User: The target is a bacterial ATP-binding protein: MDIRIGVSDTPKEITVELSDKTDLKKLKKDIDSALSQETTLFWFTDTKGRQVGIPTNKIAYVDIGAAGSGNPVGFS

The starting antibody Fv, numbered sequentially along its heavy (H:) and light (L:) chains, is: VH: EVQLVQSGAEVKKPGESLKISCKGSGYDFTHYSMAWVRQMPGKGLEWMGMILPSIGWTRYSPSFQGQVTISADKSITTAYLQWSSLKASDTAMYYCARMDLYNGRSPAYWGQGTLVTVSS VL: DIVMTQTPLSSPVTLGQPASISCRSSQSLVDDNGIYYLSWLQQRPGQPPRLLIYKASNRFSGVPDRFSGSGAGTDFTLKISRVEAEDVGVYYCMQSLRRRGTFGGGTKVEIK

Computed backbone of the complex, before any changes:
């Protein structure tokens, strides 16, 4: 599954592929804790074993996409 | 165009519950944080708390922690501020503000305000 | 929490004359990338606040150029070069260095 992380003060979006067995409830709780404790970085380990560190003070949003689906075009 | 439209004025009695709303349109609601701001009659602005709608994470000022609940419903692009038991001291104007993603988290867009009056 | 202190509390000004409003923070508002998390807001009587200045010195869209912001570190100033009748209201500084923002106490600008 893919998650997309928006980073403050840049249009840059970070995509991380996680296992489909990822416990989403635990993931949300871990992100909530990192934000609340103001830790320096929040770490993801992707399906290829790569570690992706996101500065917690720069997390603008976290989109948990349905199985890597792209966003539909919603503007007219 | 970005718009924040708040629910209408409320007249309540002490001890009653209340949930007021702020509907965002013209932007991706889940990509921006929303703050709530109180202004008591004749007083200045007080930052109450905020939400990241994408994940539901909230942060409150110490004065408001445990006093109100901030929430959001992404499906209708709406943020909420709610009390379980209102007090007369909750009489105030309440604003929502969208914090800008690219301008130092500045409050670039504001709702029109919701006047809450709590009296017996 | 970061405390924001504004002076003066009230600024009566003759039409066409300058006004200057000071804001001091209890700690520096700059991040590692040189971004100042200081905003200035205007609230006209009976209206919601509106953004005037962001990142200490940048005018928001639609804000007249008679408004300017300056400062660094902990000391910030909003200037109105020539006060007009429509500038009457209360001005607030706000820090957003932390997700838990804070406002200054406000400065009332009025015509004397």
């Amino acid at each position: 599954m893919d998650i997309r992380i928006g980073v403050s003060d840049t249009p840059k979006e970070i995509t991380v592929e996680l296992s489909d067995k990822t416990d989403l409830k635990k993931l949300k709780k871990d992100i909530d804790s990192a934000l609340s404790q103001e830790t320096t970085l929040f770490w993801f380990t992707d399906t290829k074993g790569r570690q992706v560190g996101i500065p917690t003070n720069k997390i603008a949003y976290v989109d948990i996409g349905a199985a890597g689906s792209g966003n539909p075009v919603g503007f007219s | 165009e970005v718009q924040l439209v708040q629910s209408g004025a409320e007249v309540k009695k002490p001890g009653e519950s209340l949930k007021i709303s702020c509907k965002g349109s013209g932007y991706d609601f889940t990509h921006y944080s929303m703050a709530w701001v109180r202004q008591m009659p004749g007083k200045g602005l007080e930052w109450m708390g905020m939400i990241l709608p994408s994940i539901g994470w909230t942060r409150y000022s110490p004065s408001f922690q445990g006093q109100v609940t901030i929430s959001a419903d992404k499906s209708i692009t709406t943020a909420y501020l709610q009390w379980s038991s209102l007090k007369a001291s909750d009489t105030a104007m309440y604003y929502c503000a969208r914090m800008d993603l690219y301008n130092g988290r500045s409050p670039a867009y504001w709702g029109q305000g919701t006047l809450v009056t709590v009296s017996s | 929490d970061i405390v924001m202190t504004q002076t003066p509390l009230s600024s009566p000004v003759t039409l066409g004359q300058p006004a200057s409003i000071s804001c001091r923070s209890s700690q520096s508002l700059v991040d590692d990338n040189g971004i100042y998390y200081l905003s200035w807001l205007q609230q006209r009587p009976g209206q919601p606040p509106r953004l005037l200045i962001y990142k200490a010195s940048n005018r928001f869209s639609g804000v007249p150029d008679r408004f300017s912001g300056s400062g660094a570190g902990t000391d910030f100033t909003l200037k109105i070069s020539r006060v007009e009748a429509e500038d009457v209201g209360v001005y607030y500084c706000m820090q957003s260095l932390r997700r838990r923002g804070t406002f200054g106490g406000g400065t009332k600008v009025e015509i004397k």

Advisor: All structures and binding effects here come from prediction, not from laboratory measurement.

User: What do H:D28T and H:M34I do in the first trial?

Advisor: Neither H:Asp28 nor H:Met34 steadily touches the target. The pair ranks better and joins the parent sequence, the best design so far. H:Thr28 rests against target Pro72, and framework H:Lys74 hydrogen-bonds to the target's Phe75 backbone, perhaps securing its tail.

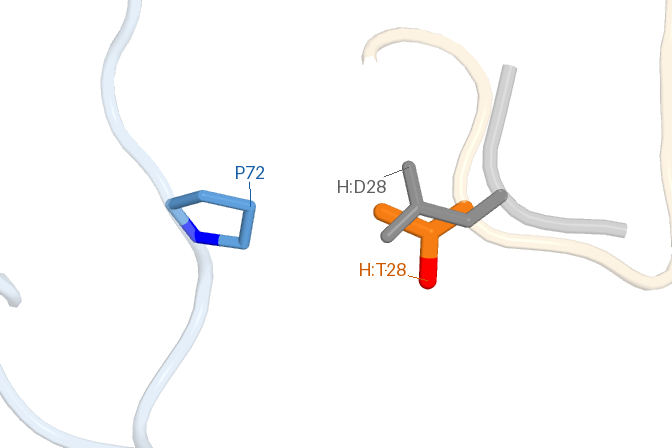
H:D28T is shown near Pro72, with the old side chain gray, the new orange and target residues blue. In every panel, a dashed line is a polar contact in that particular model; the discussion ignores those that don't recur across predictions.

User: What about H:L101N with L:N33D?

Advisor: H:Leu101 bonds backbone to backbone with target Asp9; L:Asn33 has no stable contact. Predicted affinity increases, and both mutations are kept. H:Asn101 retains that bond and meets target Ala60. L:Asp33 replaces L:Asp31 in a salt bridge to target Lys58, possibly outweighing repulsion from Asp9.

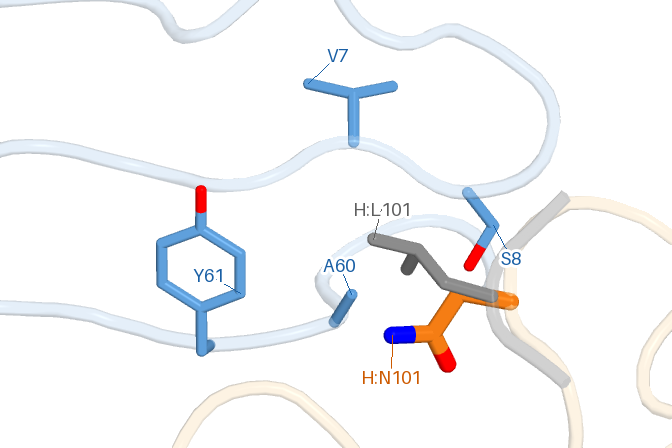
H:L101N is shown with target Ser8, Ala60 and Tyr61.

User: And H:N101G with H:Y102F?

Advisor: In CDR-H3, H:Asn101 contacts target Asp9 and Ala60, while H:Tyr102 lies along Asp9, Thr10 and Pro11. The variant ranks far worse. Glycine only grazes the target, and phenylalanine moves to Ala60 and Tyr61, suggesting a rearranged loop.

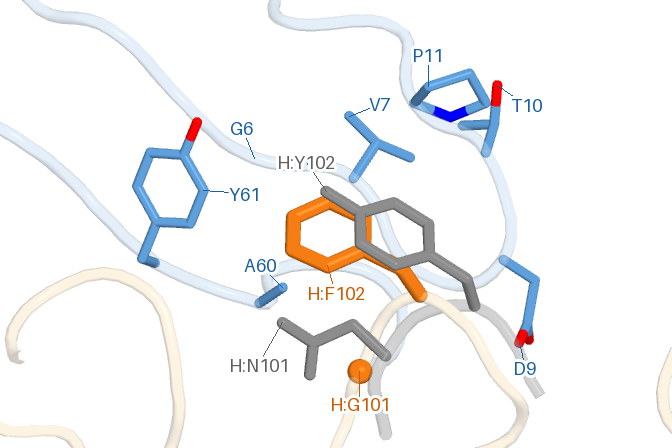
H:N101G and H:Y102F appear with target Asp9, Pro11, Ala60 and Tyr61.

User: How do H:S54I and H:W57Y fare?

Advisor: In CDR-H2, H:Ser54 touches target Tyr61 and bonds to the Val62 and Phe75 backbones. H:Trp57 covers the target helix at Asp32, Leu35 and Ser36. The change is computed to be strongly unfavorable. No reliable pose emerges, so crowding by isoleucine is only a guess.

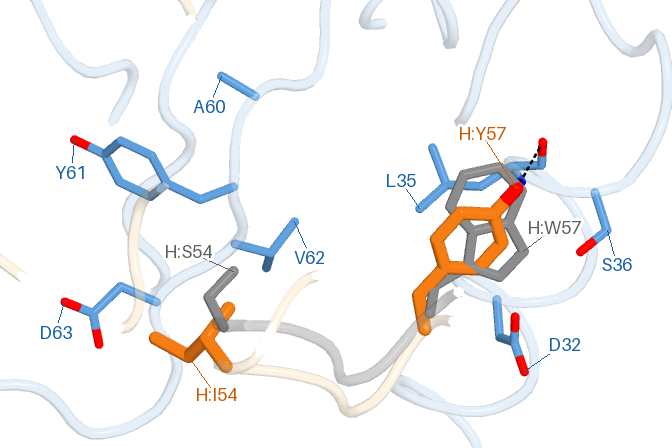
H:S54I and H:W57Y appear with target Leu35, Ser36, Tyr61 and Val62.

User: What happens with H:S54L and H:R59L?

Advisor: H:Ser54 bonds to target backbone; H:Arg59 bonds to the target's Ser36 backbone and pairs with Glu38. Predicted affinity decreases sharply. H:Leu54 leans on target Val62 and Asp63, while H:Leu59 disengages. Leucine side chains cannot hydrogen-bond, a likely cost at either site.

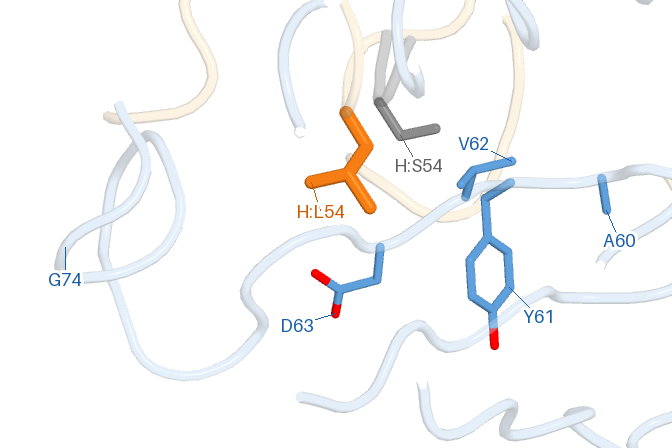
H:S54L is drawn with target Tyr61, Val62 and Asp63.

User: Suppose H:S54L comes with H:W57I and H:Y102H?

Advisor: The original residues meet the target's Val62 strand, Leu35 helix and Asp9 loop, respectively. This combination comes out far behind in the prediction. Each replacement still reaches its region, but the pose shifts and H:His31 loses its bond to target Asp63. Greasy contacts may substitute poorly for the serine and tryptophan hydrogen bonds.

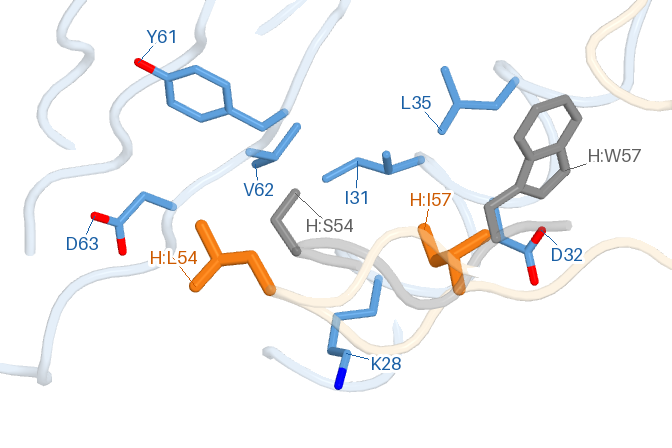
H:S54L and H:W57I appear with target Ile31, Leu35, Val62 and Asp63.

User: What about H:Y102G and H:P107L?

Advisor: H:Tyr102 covers target Asp9 through Pro11; H:Pro107 makes no lasting contact. The variant is predicted to bind worse. H:Gly102 merely brushes Asp9 and H:Leu107 finds no partner, so lost packing is a plausible cause.

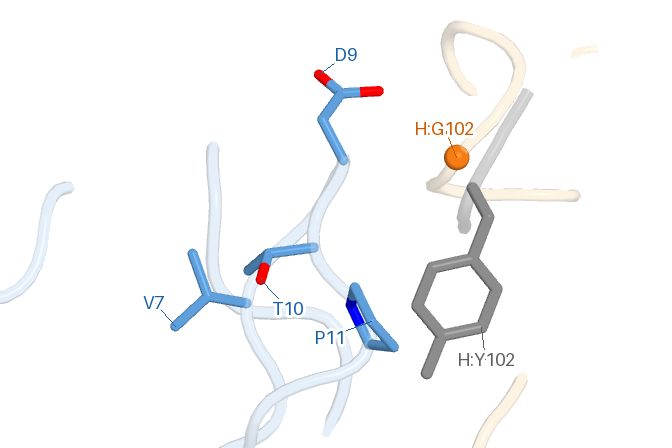
H:Y102G is shown with target Asp9, Thr10 and Pro11.

User: And H:I55D with L:L97P?

Advisor: H:Ile55 nestles against target Ile31 and Val62, and the L:Leu97 backbone bonds to target Asn57. This ranks far worse, with no dependable pose. Burying a charge in a hydrophobic patch could be costly, as could constraining CDR-L3 with proline.

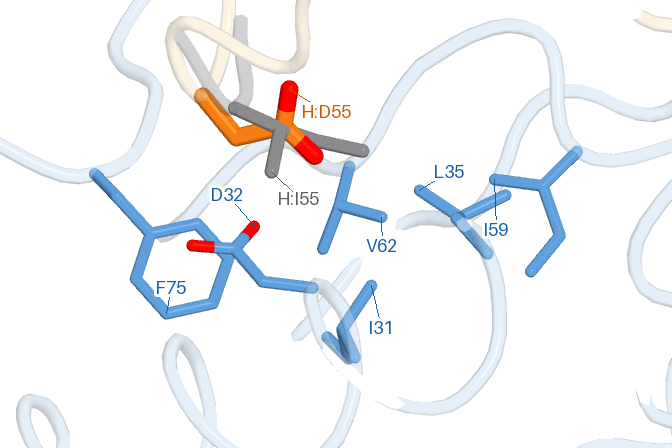
H:I55D is overlaid on the parent's pose with target Ile31, Leu35 and Val62.

User: What follows from H:R59L and L:R99V?

Advisor: H:Arg59 holds target Ser36 and Glu38; L:Arg99 touches Asn57 and bonds to the Thr56 and Ile59 backbones. Predicted affinity decreases greatly. The antibody cannot be placed confidently, perhaps because neither replacement has arginine's reach or hydrogen-bond donors.

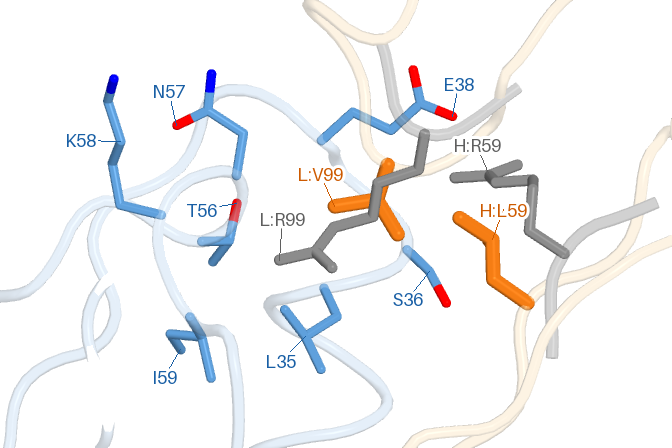
H:R59L and L:R99V appear with target Ser36, Glu38, Thr56 and Ile59.

User: How about H:L52I, H:I55V and H:G56D?

Advisor: H:Leu52 skims target Leu35, Ile59 and Ala60, H:Ile55 contacts Ile31 and Val62, and H:Gly56 has no steady partner. The ranking is essentially unchanged, so the parent sequence stays. H:Ile52 and H:Asp56 make only glancing contact. H:Val55 meets target Val62 and Phe75, apparently preserving the hydrophobic fit.

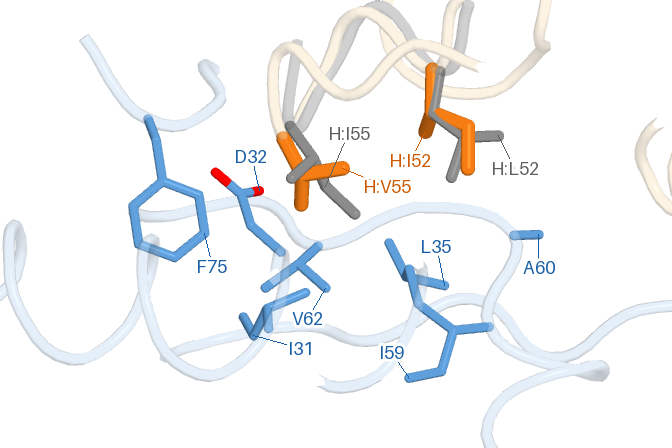
H:I55V and H:L52I appear with target Leu35, Val62 and Phe75.

User: What do H:P53L and H:N101G do?

Advisor: H:Pro53 lacks stable contact; H:Asn101 meets target Asp9 and Ala60. The prediction comes out about level, and neither mutation is kept. H:Leu53 stays uninvolved, and H:Gly101 preserves the backbone bond to Asp9. Glycine's earlier setback may therefore reflect H:Y102F or that particular pairing.

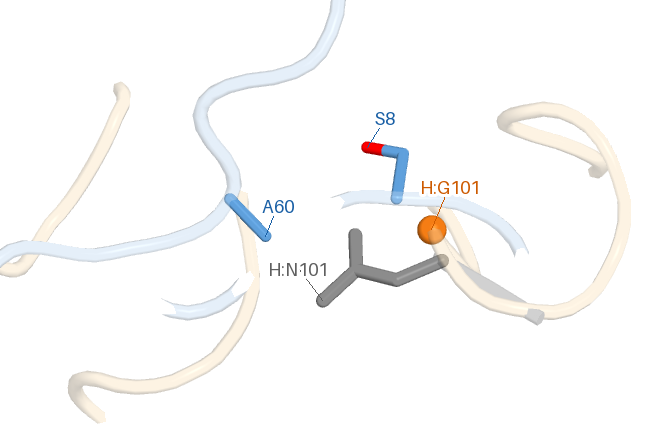
H:N101G is drawn with target Ser8 and Ala60.

User: And H:T28F with H:R59Y?

Advisor: H:Thr28 touches target Pro72, and H:Arg59 engages Ser36 and Glu38. The pair is computed to be highly unfavorable. Neither aromatic ring settles on the target, so both lost interactions may contribute.

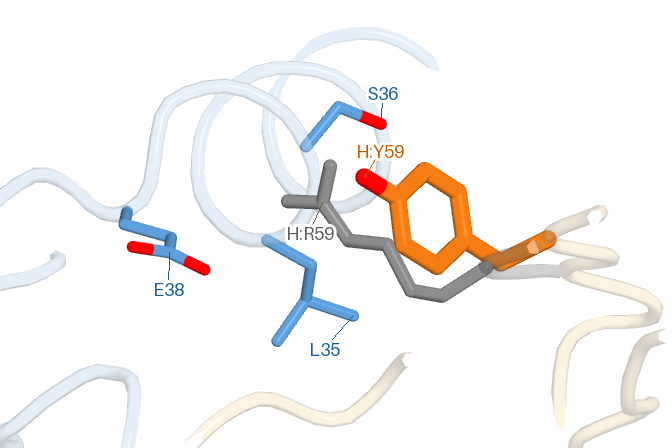
H:R59Y is shown with target Leu35, Ser36 and Glu38.

User: What about H:L52V, H:W57V and H:N103R?

Advisor: H:Trp57 covers the target helix and bonds to Ser36, while H:Leu52 and H:Asn103 touch only lightly. This variant is predicted to bind far worse. H:Val57 keeps target Asp32 and Leu35 but loses Ser36, and the other replacements remain marginal. Valine may be too small here.

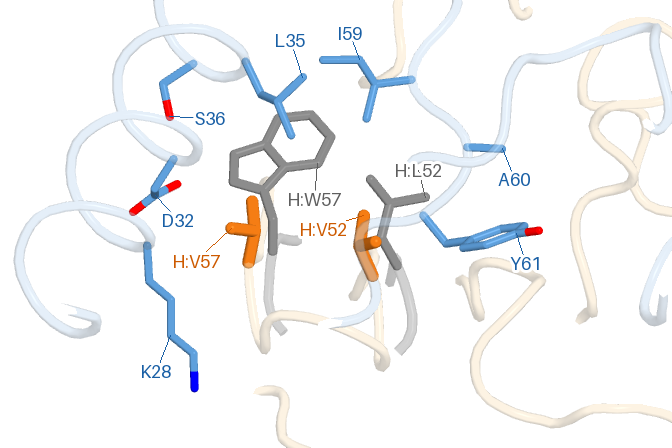
H:W57V and H:L52V appear with target Asp32, Leu35, Ser36 and Ala60.

User: How do H:N103H and L:R98E compare?

Advisor: H:Asn103 grazes target Asp9, and L:Arg98 grazes Asn57. The pair ranks far worse. Histidine remains peripheral and glutamate has no steady contact, which hardly explains the drop. The effect may be indirect, since H:Arg105 and L:Leu97 lose bonds to target Asn57.

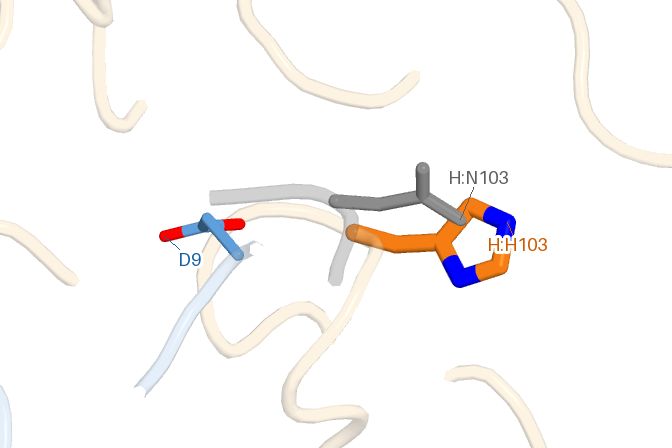
H:N103H is drawn with target Asp9.

User: What happens with H:H31I and H:R59N?

Advisor: H:His31 sits against target Tyr61 and bonds to Asp63; H:Arg59 holds Ser36 and Glu38. Predicted affinity decreases steeply. H:Ile31 retains only the Tyr61 packing, and H:Asn59 loses contact, pointing to the missing polar links.

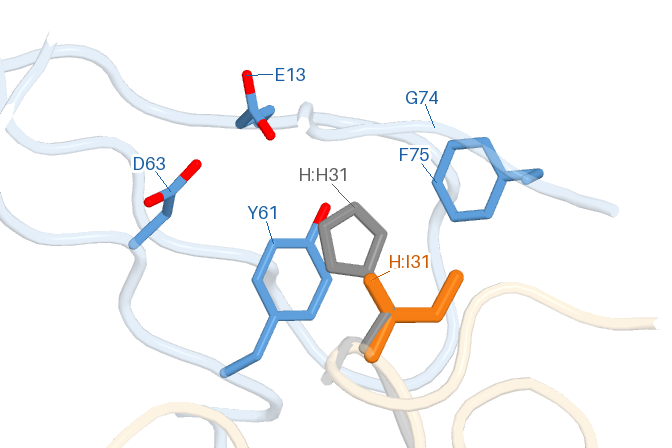
H:H31I is shown with target Tyr61, Asp63 and Phe75.

User: And H:P53I, H:G56D and H:Y102M?

Advisor: H:Pro53 and H:Gly56 have no steady partners; H:Tyr102 lines target Asp9 through Pro11. The trio comes out ahead in the prediction and enters the parent sequence. H:Met102 covers the same stretch, H:Ile53 stays uninvolved, and H:Asp56 brushes target Lys28 and Phe75. H:Leu52 and H:Ile55 now press on target Leu35, and the H:Ile55 backbone bonds to Lys28. CDR-H2 may sit more snugly, though no single mutation can be credited.

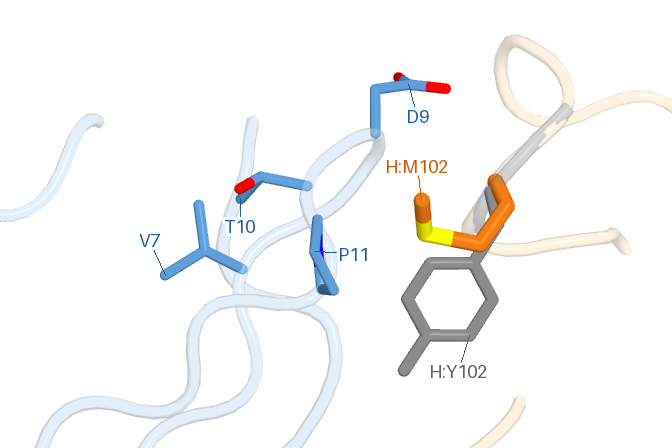
H:Y102M is drawn with target Asp9, Thr10 and Pro11.

User: What about H:L52V with H:W57K?

Advisor: H:Leu52 contacts target Leu35, and H:Trp57 meets Asp32, Leu35 and Ser36. This ranks far worse. H:Lys57 forms a salt bridge with Asp32 and bonds to Ser36, but both positions release Leu35. Charge pairing seemingly cannot replace that packing.

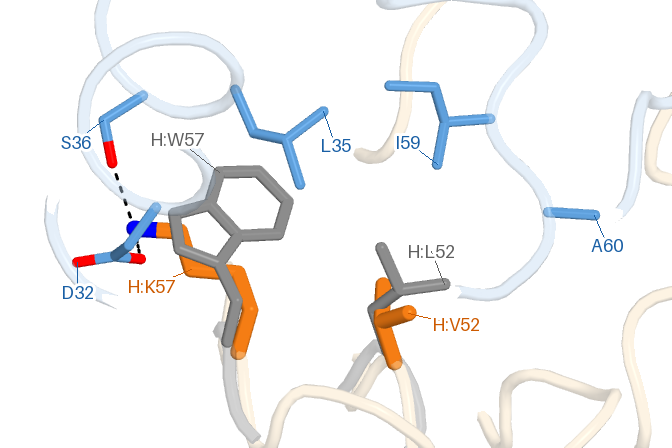
H:W57K and H:L52V appear with target Asp32, Leu35 and Ser36.

User: Which design is best overall?

Advisor: It carries H:D28T, H:M34I, H:P53I, H:G56D, H:L101N, H:Y102M and L:N33D, and ranks far better than the start, with a confidently predicted interface: VH: EVQLVQSGAEVKKPGESLKISCKGSGYTFTHYSIAWVRQMPGKGLEWMGMILISIDWTRYSPSFQGQVTISADKSITTAYLQWSSLKASDTAMYYCARMDNMNGRSPAYWGQGTLVTVSS VL: DIVMTQTPLSSPVTLGQPASISCRSSQSLVDDDGIYYLSWLQQRPGQPPRLLIYKASNRFSGVPDRFSGSGAGTDFTLKISRVEAEDVGVYYCMQSLRRRGTFGGGTKVEIK

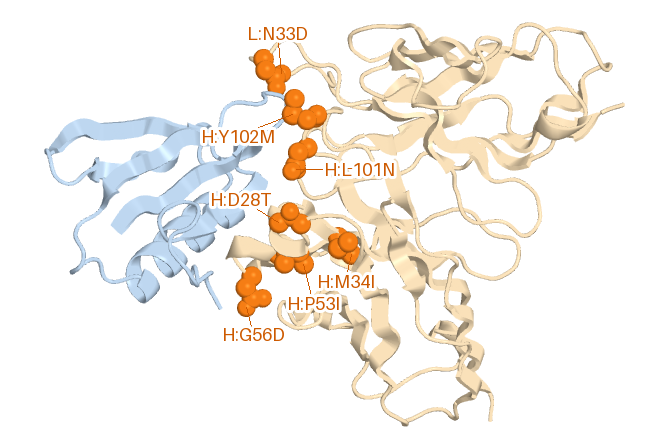
The final complex shows the target pale blue, the binder pale orange and mutated side chains as orange spheres.

User: What does this target want from a binder?

Advisor: The predictions favor hydrophobic H:Leu52, H:Ile55 and bulky H:Trp57 around target Leu35, with small, polar H:Ser54 at Val62 and H:His31 bonding to Asp63. They favor long hydrogen-bond donors: H:Arg59 for target Ser36 and Glu38, and L:Arg99 for the backbone around Asn57. Acidic L:Asp33 complements target Lys58. At the target's Asp9 loop, H:101 seems to need mainly its backbone bond, while H:102 suits methionine or tyrosine.

Since mutations came in groups, individual warnings are inferences. The predictions argue against bulky hydrophobics at H:54, an acid at H:55, smaller residues at H:57, glycine at H:102, and replacing H:Arg59 or L:Arg99.